Interviewer: The target is a putative restriction endonuclease domain-containing protein from Gammaproteobacteria, possibly one domain of it: MIALLLIEVADSSYRYDQKTKIPLYARHSIAEVWLFDLTHQSVEVYNAPQPSGYSQRQIARAGQQLSPRLLPKVVVNLTELFEP

The starting design is an antibody Fv, with heavy chain HC and light chain LC: VH: EVQLQESGPSLVKPSQTLSLTCSVTGDTRRILYLSWIRKFPGNKLEYMGYINLFGYAYYHPSLKSRISITRDTSKNQYYLQLNSVTTEDTATYYCASTNLRVWGAGTTVTVSS VL: DIVLTQSPATLSVTPGDSVSLSCRASQSVYSYLHWYQQKSHESPRLLIKYASTLVSGIPSRFSGSGSGTDFTLSINSVETEDFGMYFCQQSLFRPWTFGGGTKLEIK

Predicted starting complex, target first:
């Protein structure tokens, strides 16, 4: 099954997820991936998968808002999401 | 903190639909995945599927034709529906947030005539 | 699906013994392998995440090793509270899967 929008959560595995999971998802054509870094309160959003990796990447932090490309009407408020 | 509790029938007849509810207390915004996992007699565990914070559900392929995982964020509830049950679906059912390492206490469902 | 094969199915020991439980994956899961404990009448409890990282609050007598396809959970000097079921679980490929479990029981 190919998921269109994946979420990954990292607390101690962030660098490993970047090196291992993200390229794997690109090779399997997963359209959009959000990698949450709980330690640094950030999210990386990957789009446009190619066999060599995602060609689009953006990072956002508390104070910013983001929408999934696949769900443009959904707004995620990162301040609220990362609020303790 | 976040707490999870399963509820639903303890006995379901073959061919019927099993419906379970996972009720959440605490801050549901911290739940990035809400998962359903079951333990069969004989202590085998199966990851049935999950729903993510965007409402996308992912199912074990062997269950895909008859499972539904949904949620109602206004009620802080998550739902499992398993259609056309057989005695092979007898198990203890758990909801869990694996990113928060929180599990419900589990609810045992027997499928029997 | 990734099949995780745990061995032995049952391990009978005396408190104070040291033991190792095996989990073998049908294809590489890199280090995305986790270990759970489940005692009677309790929910599963995460012991080891990502093959070898001990979860906060878990006694240091538990340790994990391995990568790829072969993984080991070790318990140094088993205590009476350790008896129960142990499961490995992979989180790399969907569907996420559990091993068949190892029952750790008193000899």
């Amino acid at each position: 099954m190919i998921a269109l929008l994946l979420i990954e959560v990292a607390d101690s595995s962030y660098r490993y997820d970047q090196k291992t999971k993200i390229p794997l998802y690109a090779r399997h054509s997963i359209a959009e991936v959000w990698l949450f870094d709980l330690t640094h309160q950030s999210v990386e959003v990957y789009n446009a998968p190619q066999p060599s990796g995602y060609s689009q990447r953006q990072i956002a932090r508390a104070g910013q808002q983001l929408s999934p490309r696949l769900l443009p009407k959904v707004v995620v408020n990162l301040t609220e999401l990362f609020e303790p | 903190e976040v707490q999870l509790q399963e509820s639903g029938p303890s006995l379901v007849k073959p061919s019927q639909t099993l419906s379970l509810t996972c009720s959440v207390t605490g801050d549901t915004r911290r739940i990035l995945y809400l998962s359903w996992i079951r333990k069969f007699p004989g202590n085998k565990l199966e990851y049935m599927g999950y729903i993510n914070l965007f409402g996308y559900a992912y199912y074990h392929p062997s269950l895909k034709s008859r499972i539904s995982i949904t949620r109602d964020t206004s009620k802080n509830q998550y739902y499992l529906q398993l259609n056309s049950v057989t005695t092979e679906d007898t198990a203890t059912y758990y909801c869990a947030s694996t990113n928060l390492r929180v599990w419900g206490a589990g609810t045992t469902v027997t499928v029997s005539s | 699906d990734i099949v995780l094969t745990q061995s032995p199915a049952t391990l009978s020991v005396t408190p104070g013994d040291s033991v190792s439980l095996s989990c073998r994956a049908s294809q590489s899961v890199y280090s995305y392998l986790h270990w759970y404990q489940q005692k009677s009448h309790e929910s599963p409890r995460l012991l080891i995440k990502y093959a070898s990282t001990l979860v906060s609050g878990i006694p240091s007598r538990f340790s994990g090793s391995g990568s790829g396809t072969d993984f080991t959970l070790s318990i140094n000097s088993v205590e009476t509270e350790d008896f129960g079921m142990y499961f490995c679980q992979q989180s790399l490929f969907r569907p996420w899967t559990f091993g068949g479990g190892t029952k750790l029981e008193i000899k």

How does it sit?

Designer: All structures and binding effects here are computed, not measured. Numbering runs sequentially along each chain. HC F54 rests among target L5, I7, W34, P68, V74 and V76. LC Y32 lies against target Y16, D17, T20 and K21, hydrogen-bonding to D17. HC R101 and LC K49 form salt bridges with target D11, and LC R94 forms one with target E8.

Interviewer: If the HC Y58Q variant were made, would it lose grip on the target?

Designer: No, its predicted grip stays about the same. The CDR-H2 tyrosine touches target A3 and hydrogen-bonds to the target L5 backbone, while glutamine only grazes target L6. The contacts don't explain why that costs so little. The start remains the working design.

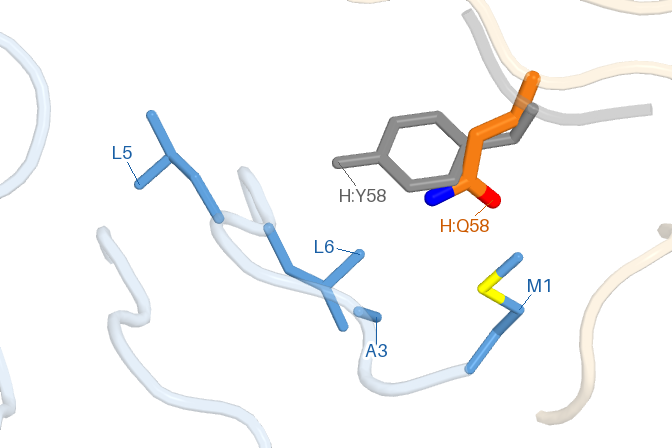
HC Y58Q, with the old side chain gray, the new one orange, and target A3, L5 and L6 blue. Only one of the repeated predictions is pictured each time, with dashes for its possible hydrogen bonds; the text counts only contacts that most of the models share.

Interviewer: How does LC Y32W alter the interaction?

Designer: The predicted interaction is diminished. Tyrosine fits this CDR-L1 site against a target helix, whereas the tryptophan variant cannot be placed reliably. The larger ring may crowd the helix, and it has no hydroxyl for target D17.

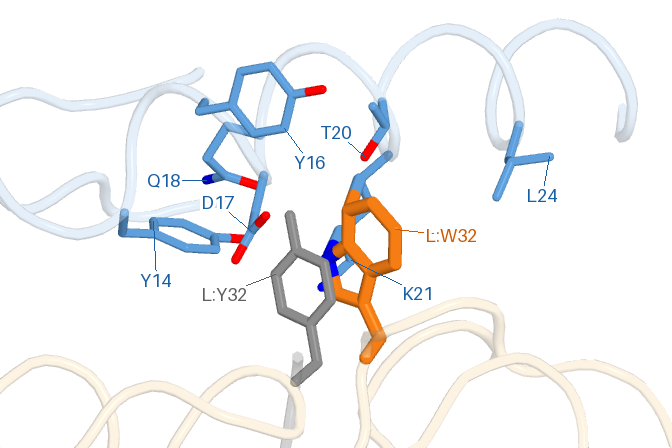
LC Y32W beside target Y16, D17, T20 and K21.

Interviewer: What is the binding consequence of LC Y50H?

Designer: Negligible, as modelled. Histidine in CDR-L2 still leans on target S13 but loses tyrosine's hydrogen bond to it, suggesting that bond matters little. Tyrosine stays.

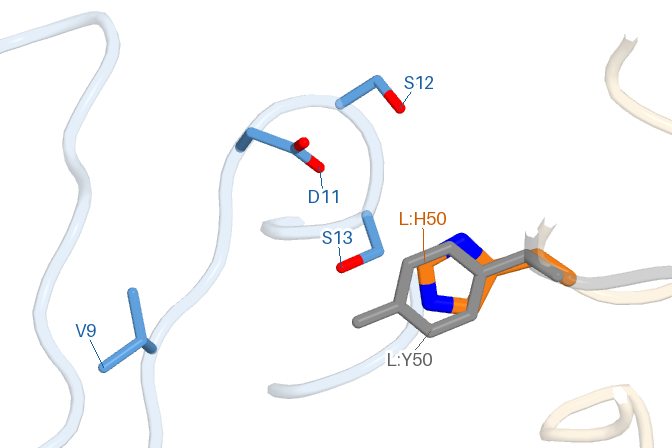
LC Y50H beside target D11, S12 and S13.

Interviewer: Is HC L53G an upgrade or a downgrade?

Designer: A predicted downgrade. The CDR-H2 leucine touches target I7, and with glycine the pose is uncertain. Removing the side chain probably sacrifices hydrophobic contact and makes the loop floppier.

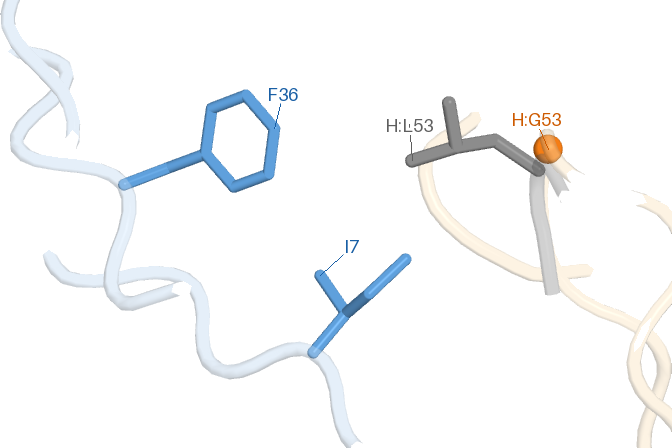
HC L53G overlaid on the earlier pose, with target I7 and F36.

Interviewer: Would a variant combining HC F54V, LC Y30L and LC Y32F lose grip?

Designer: Yes, its grip is expected to loosen. The original rings meet the hydrophobic patch around target W34 and the helix around target T20, and the variant has no dependable pose. No single mutation can take the blame.

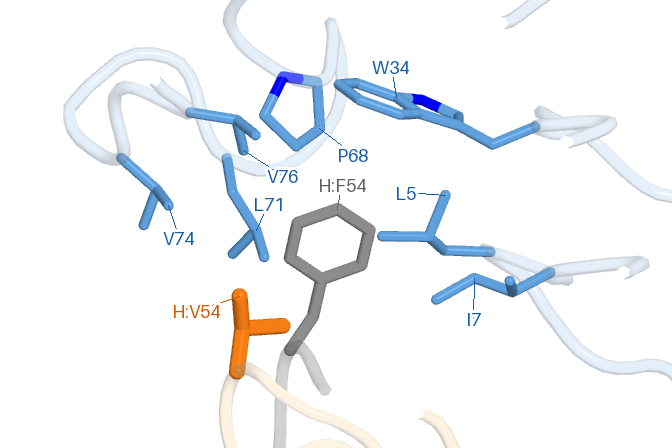
HC F54V overlaid on the earlier pose, with target L5, I7, W34 and V74.

Interviewer: What does HC Y33K do to the interaction?

Designer: It diminishes it, in the prediction. The CDR-H1 tyrosine lies against target I7 and hydrogen-bonds to its backbone. Lysine leaves the placement unresolved, perhaps because a flexible, charged chain suits this nonpolar strand residue poorly.

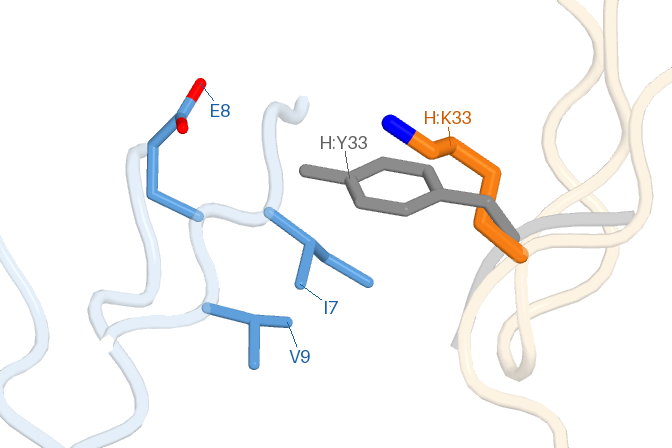
HC Y33K overlaid on the earlier pose, with target I7, E8 and V9.

Interviewer: Is HC Y56T an upgrade or a downgrade?

Designer: A downgrade, as computed. The CDR-H2 tyrosine reaches target L71. Threonine may be too short to do so, though there is no trustworthy pose to check.

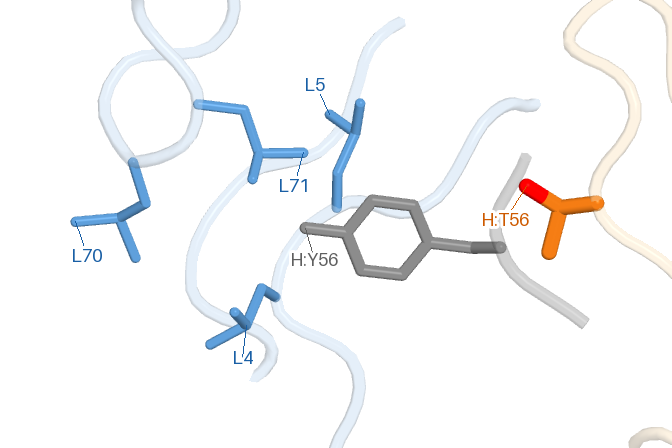
HC Y56T near target L5, L70 and L71.

Interviewer: Would HC N52P lose grip?

Designer: No, its predicted grip tightens greatly, and this becomes the working design. Asparagine only brushes target L5 and I7, whereas proline settles against I7. HC L53 shifts from target I7 to L81, and HC R29 reaches target P84 and the E83 backbone. Proline plausibly stiffens CDR-H2 while offering a nonpolar surface to a nonpolar neighbour.

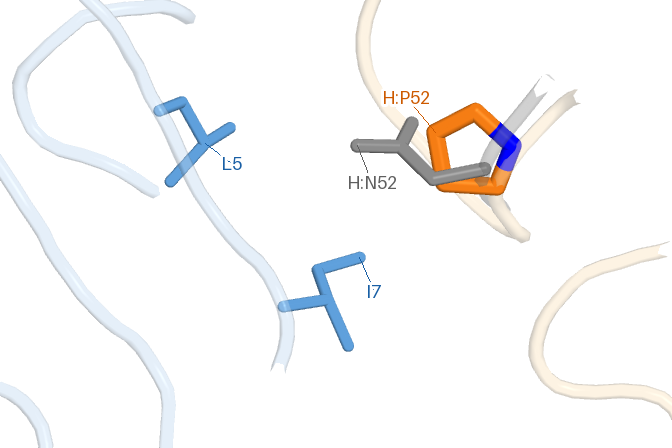
HC N52P beside target L5 and I7.

Interviewer: On that background, how does HC Y58Q alter the interaction?

Designer: The modelled interaction is enhanced, and the mutation is kept. Here tyrosine has no lasting contact, while glutamine hydrogen-bonds to the target L5 backbone. HC L32 and Y56 gain contacts with target L38 and L71 respectively, though HC F54 loses target P68. This mutation is about neutral in the starting design, so its value apparently depends on how the proline sets the loop.

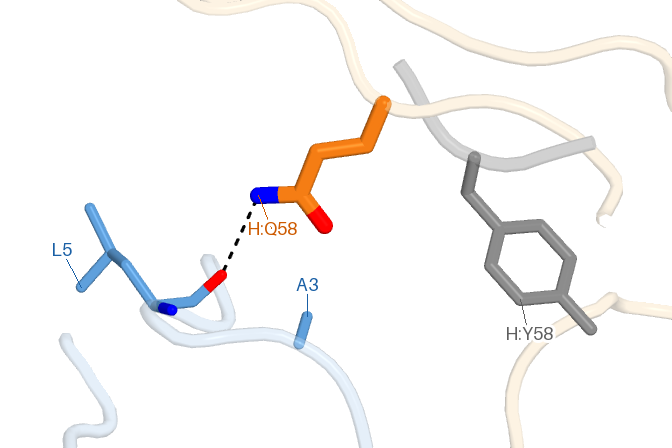
HC Y58Q beside target A3 and L5.

Interviewer: Give me a verdict on the binding consequence of LC S31V.

Designer: Decline. The predicted drop is large. Both residues touch target Y16, but the hydrogen bond from this CDR-L1 backbone disappears, and the HC F54 contact with target W34 goes too. Branched valine may distort the loop.

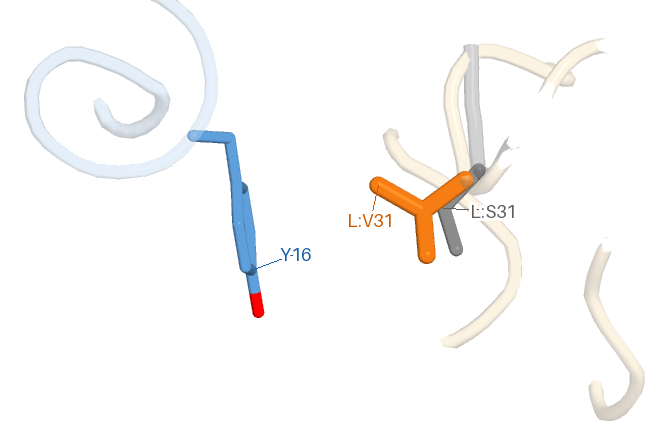
LC S31V beside target Y16.

Interviewer: Is LC Y32F alone an upgrade or a downgrade?

Designer: A steep predicted downgrade. Phenylalanine cannot hydrogen-bond to target D17 and retains only the contact with target K21. Neighbouring LC Y30 and S31 also let go of target T20 and Y16. Since only a hydroxyl is removed, that group seems to anchor the loop on the helix.

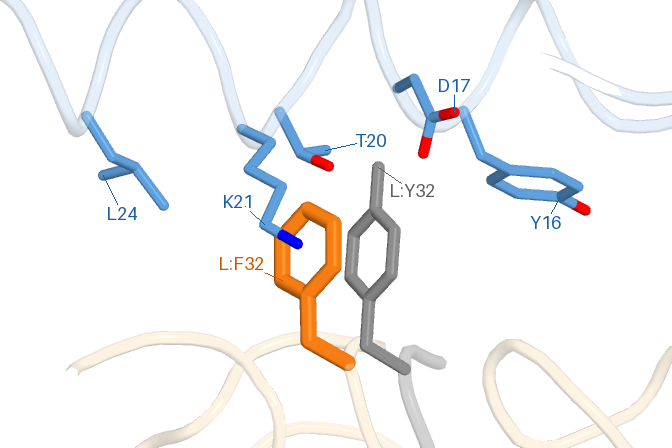
LC Y32F beside target Y16, D17, T20 and K21.

Interviewer: Would HC R29V, HC Y50S and HC L53V together loosen the grip?

Designer: No, the computed grip is about the same. Valine at HC 29 touches target P84 as arginine does, serine at HC 50 gives up only a glancing contact with target I7, and valine at HC 53 has a fainter hold on target L81. The working design is unchanged.

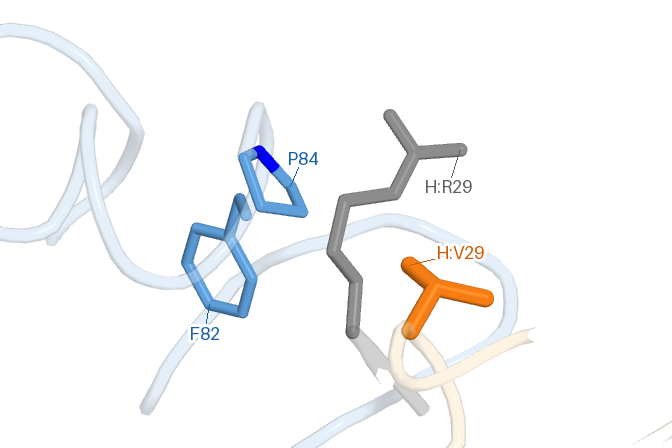
HC R29V near target F82 and P84.

Interviewer: How does LC Y30Q alter the interaction?

Designer: It is predicted to be greatly diminished. The CDR-L1 tyrosine spans target T20 and L24, and with glutamine no convincing pose emerges. A slim polar chain probably cannot replace a broad ring on that helix face.

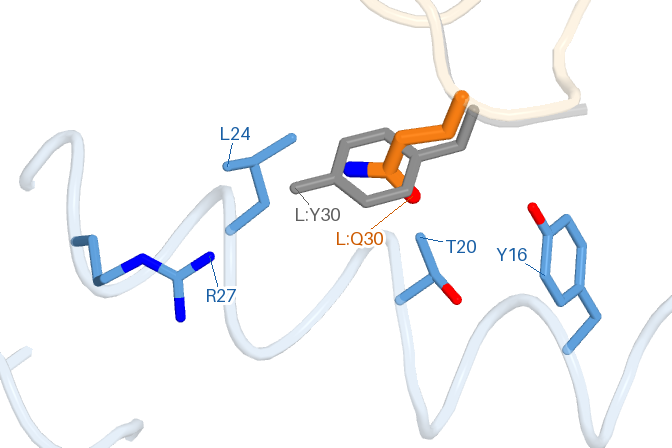
LC Y30Q overlaid on the earlier pose, with target T20 and L24.

Interviewer: What follows from combining HC I31L, HC L53F and LC L92V?

Designer: Improvement, in predicted binding, so all three join the working design. At HC 53, leucine touches only target L81, while phenylalanine also reaches F36 and V76. HC 31 makes no stable contact either way. In CDR-L3, valine keeps target K21 and the backbone hydrogen bond to target Y25 but loses L24. Fuller packing by phenylalanine is a plausible explanation, but no variant isolates it.

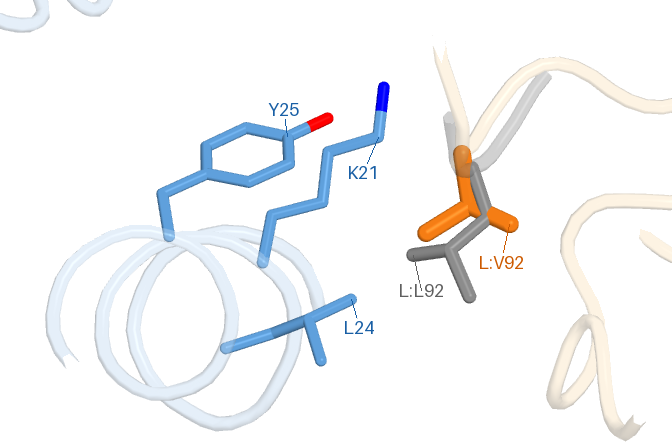
LC L92V beside target K21, L24 and Y25.

Interviewer: Is LC Y30E an upgrade or a downgrade?

Designer: A large downgrade, as modelled. Glutamate only skims target T20 and L24, which tyrosine covers, and LC S31 and Y32 lose their hydrogen bonds with target Y16. Since neutral glutamine also fares badly, losing the ring probably matters more than adding charge.

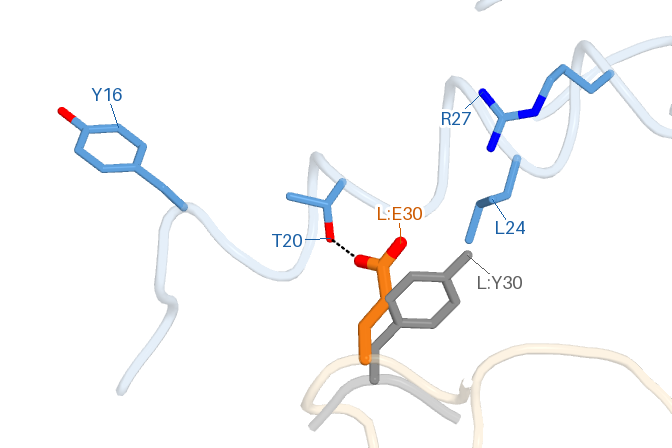
LC Y30E near target Y16, T20, L24 and R27.

Interviewer: Would a variant with HC F53Y, LC Y32Q and LC V92D lose grip?

Designer: Yes, its predicted grip loosens sharply, and its position on the target is unclear. It adds a hydroxyl near hydrophobic target F36, V76 and L81, removes the tyrosine that bonds to target D17, and puts a charge where valine meets target K21. Any of these could contribute.

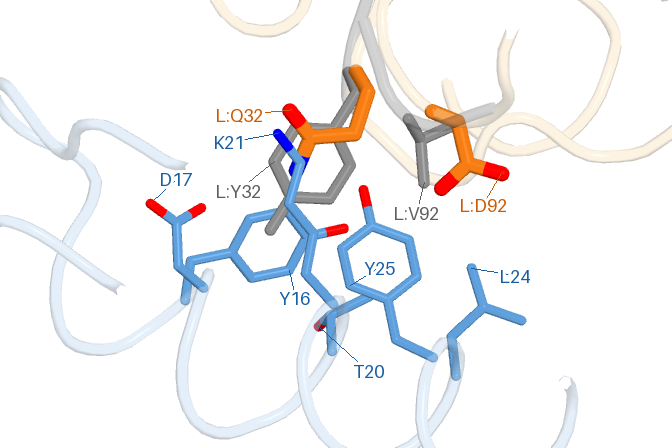
LC Y32Q and V92D overlaid on the earlier pose, with target D17, K21 and Y25.

Interviewer: Which design ranks highest overall?

Designer: The one carrying HC I31L, N52P, L53F and Y58Q with LC L92V, which has a confident modelled interface and is predicted to bind far better than the start: VH: EVQLQESGPSLVKPSQTLSLTCSVTGDTRRLLYLSWIRKFPGNKLEYMGYIPFFGYAQYHPSLKSRISITRDTSKNQYYLQLNSVTTEDTATYYCASTNLRVWGAGTTVTVSS VL: DIVLTQSPATLSVTPGDSVSLSCRASQSVYSYLHWYQQKSHESPRLLIKYASTLVSGIPSRFSGSGSGTDFTLSINSVETEDFGMYFCQQSVFRPWTFGGGTKLEIK

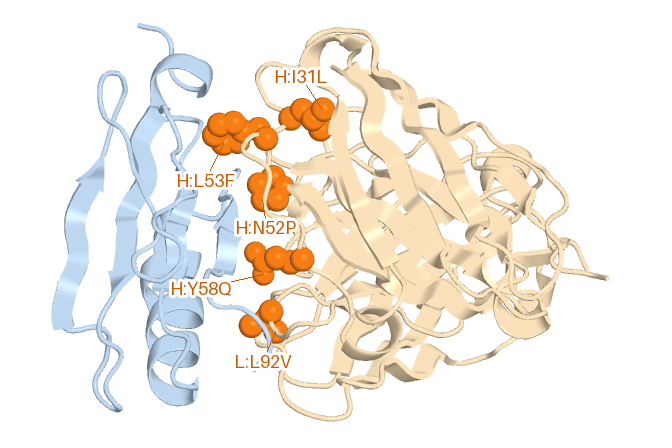
The whole final complex, with the target pale blue, the binder pale orange and side chains that differ from the start as orange spheres.

Interviewer: What does this target want from a binder?

Designer: The predictions favor two main contact regions. On the target's hydrophobic surface around I7, W34 and F36, they favor proline at HC 52 and, alongside it, glutamine at HC 58 to bond with the target backbone. Tyrosines suit HC 33 and 56. Phenylalanines suit HC 53 and 54, though that evidence comes from combined mutations.

On the target helix from Y16 to Y25, they favor a ring at LC 30, serine at LC 31 and tyrosine, hydroxyl included, at LC 32. Salt bridges from LC K49 and R94 to target D11 and E8 persist, but no variant tests them.

They disfavor glutamine or glutamate at LC 30, valine at LC 31, even aromatic replacements at LC 32, lysine at HC 33, glycine at HC 53 and threonine at HC 56.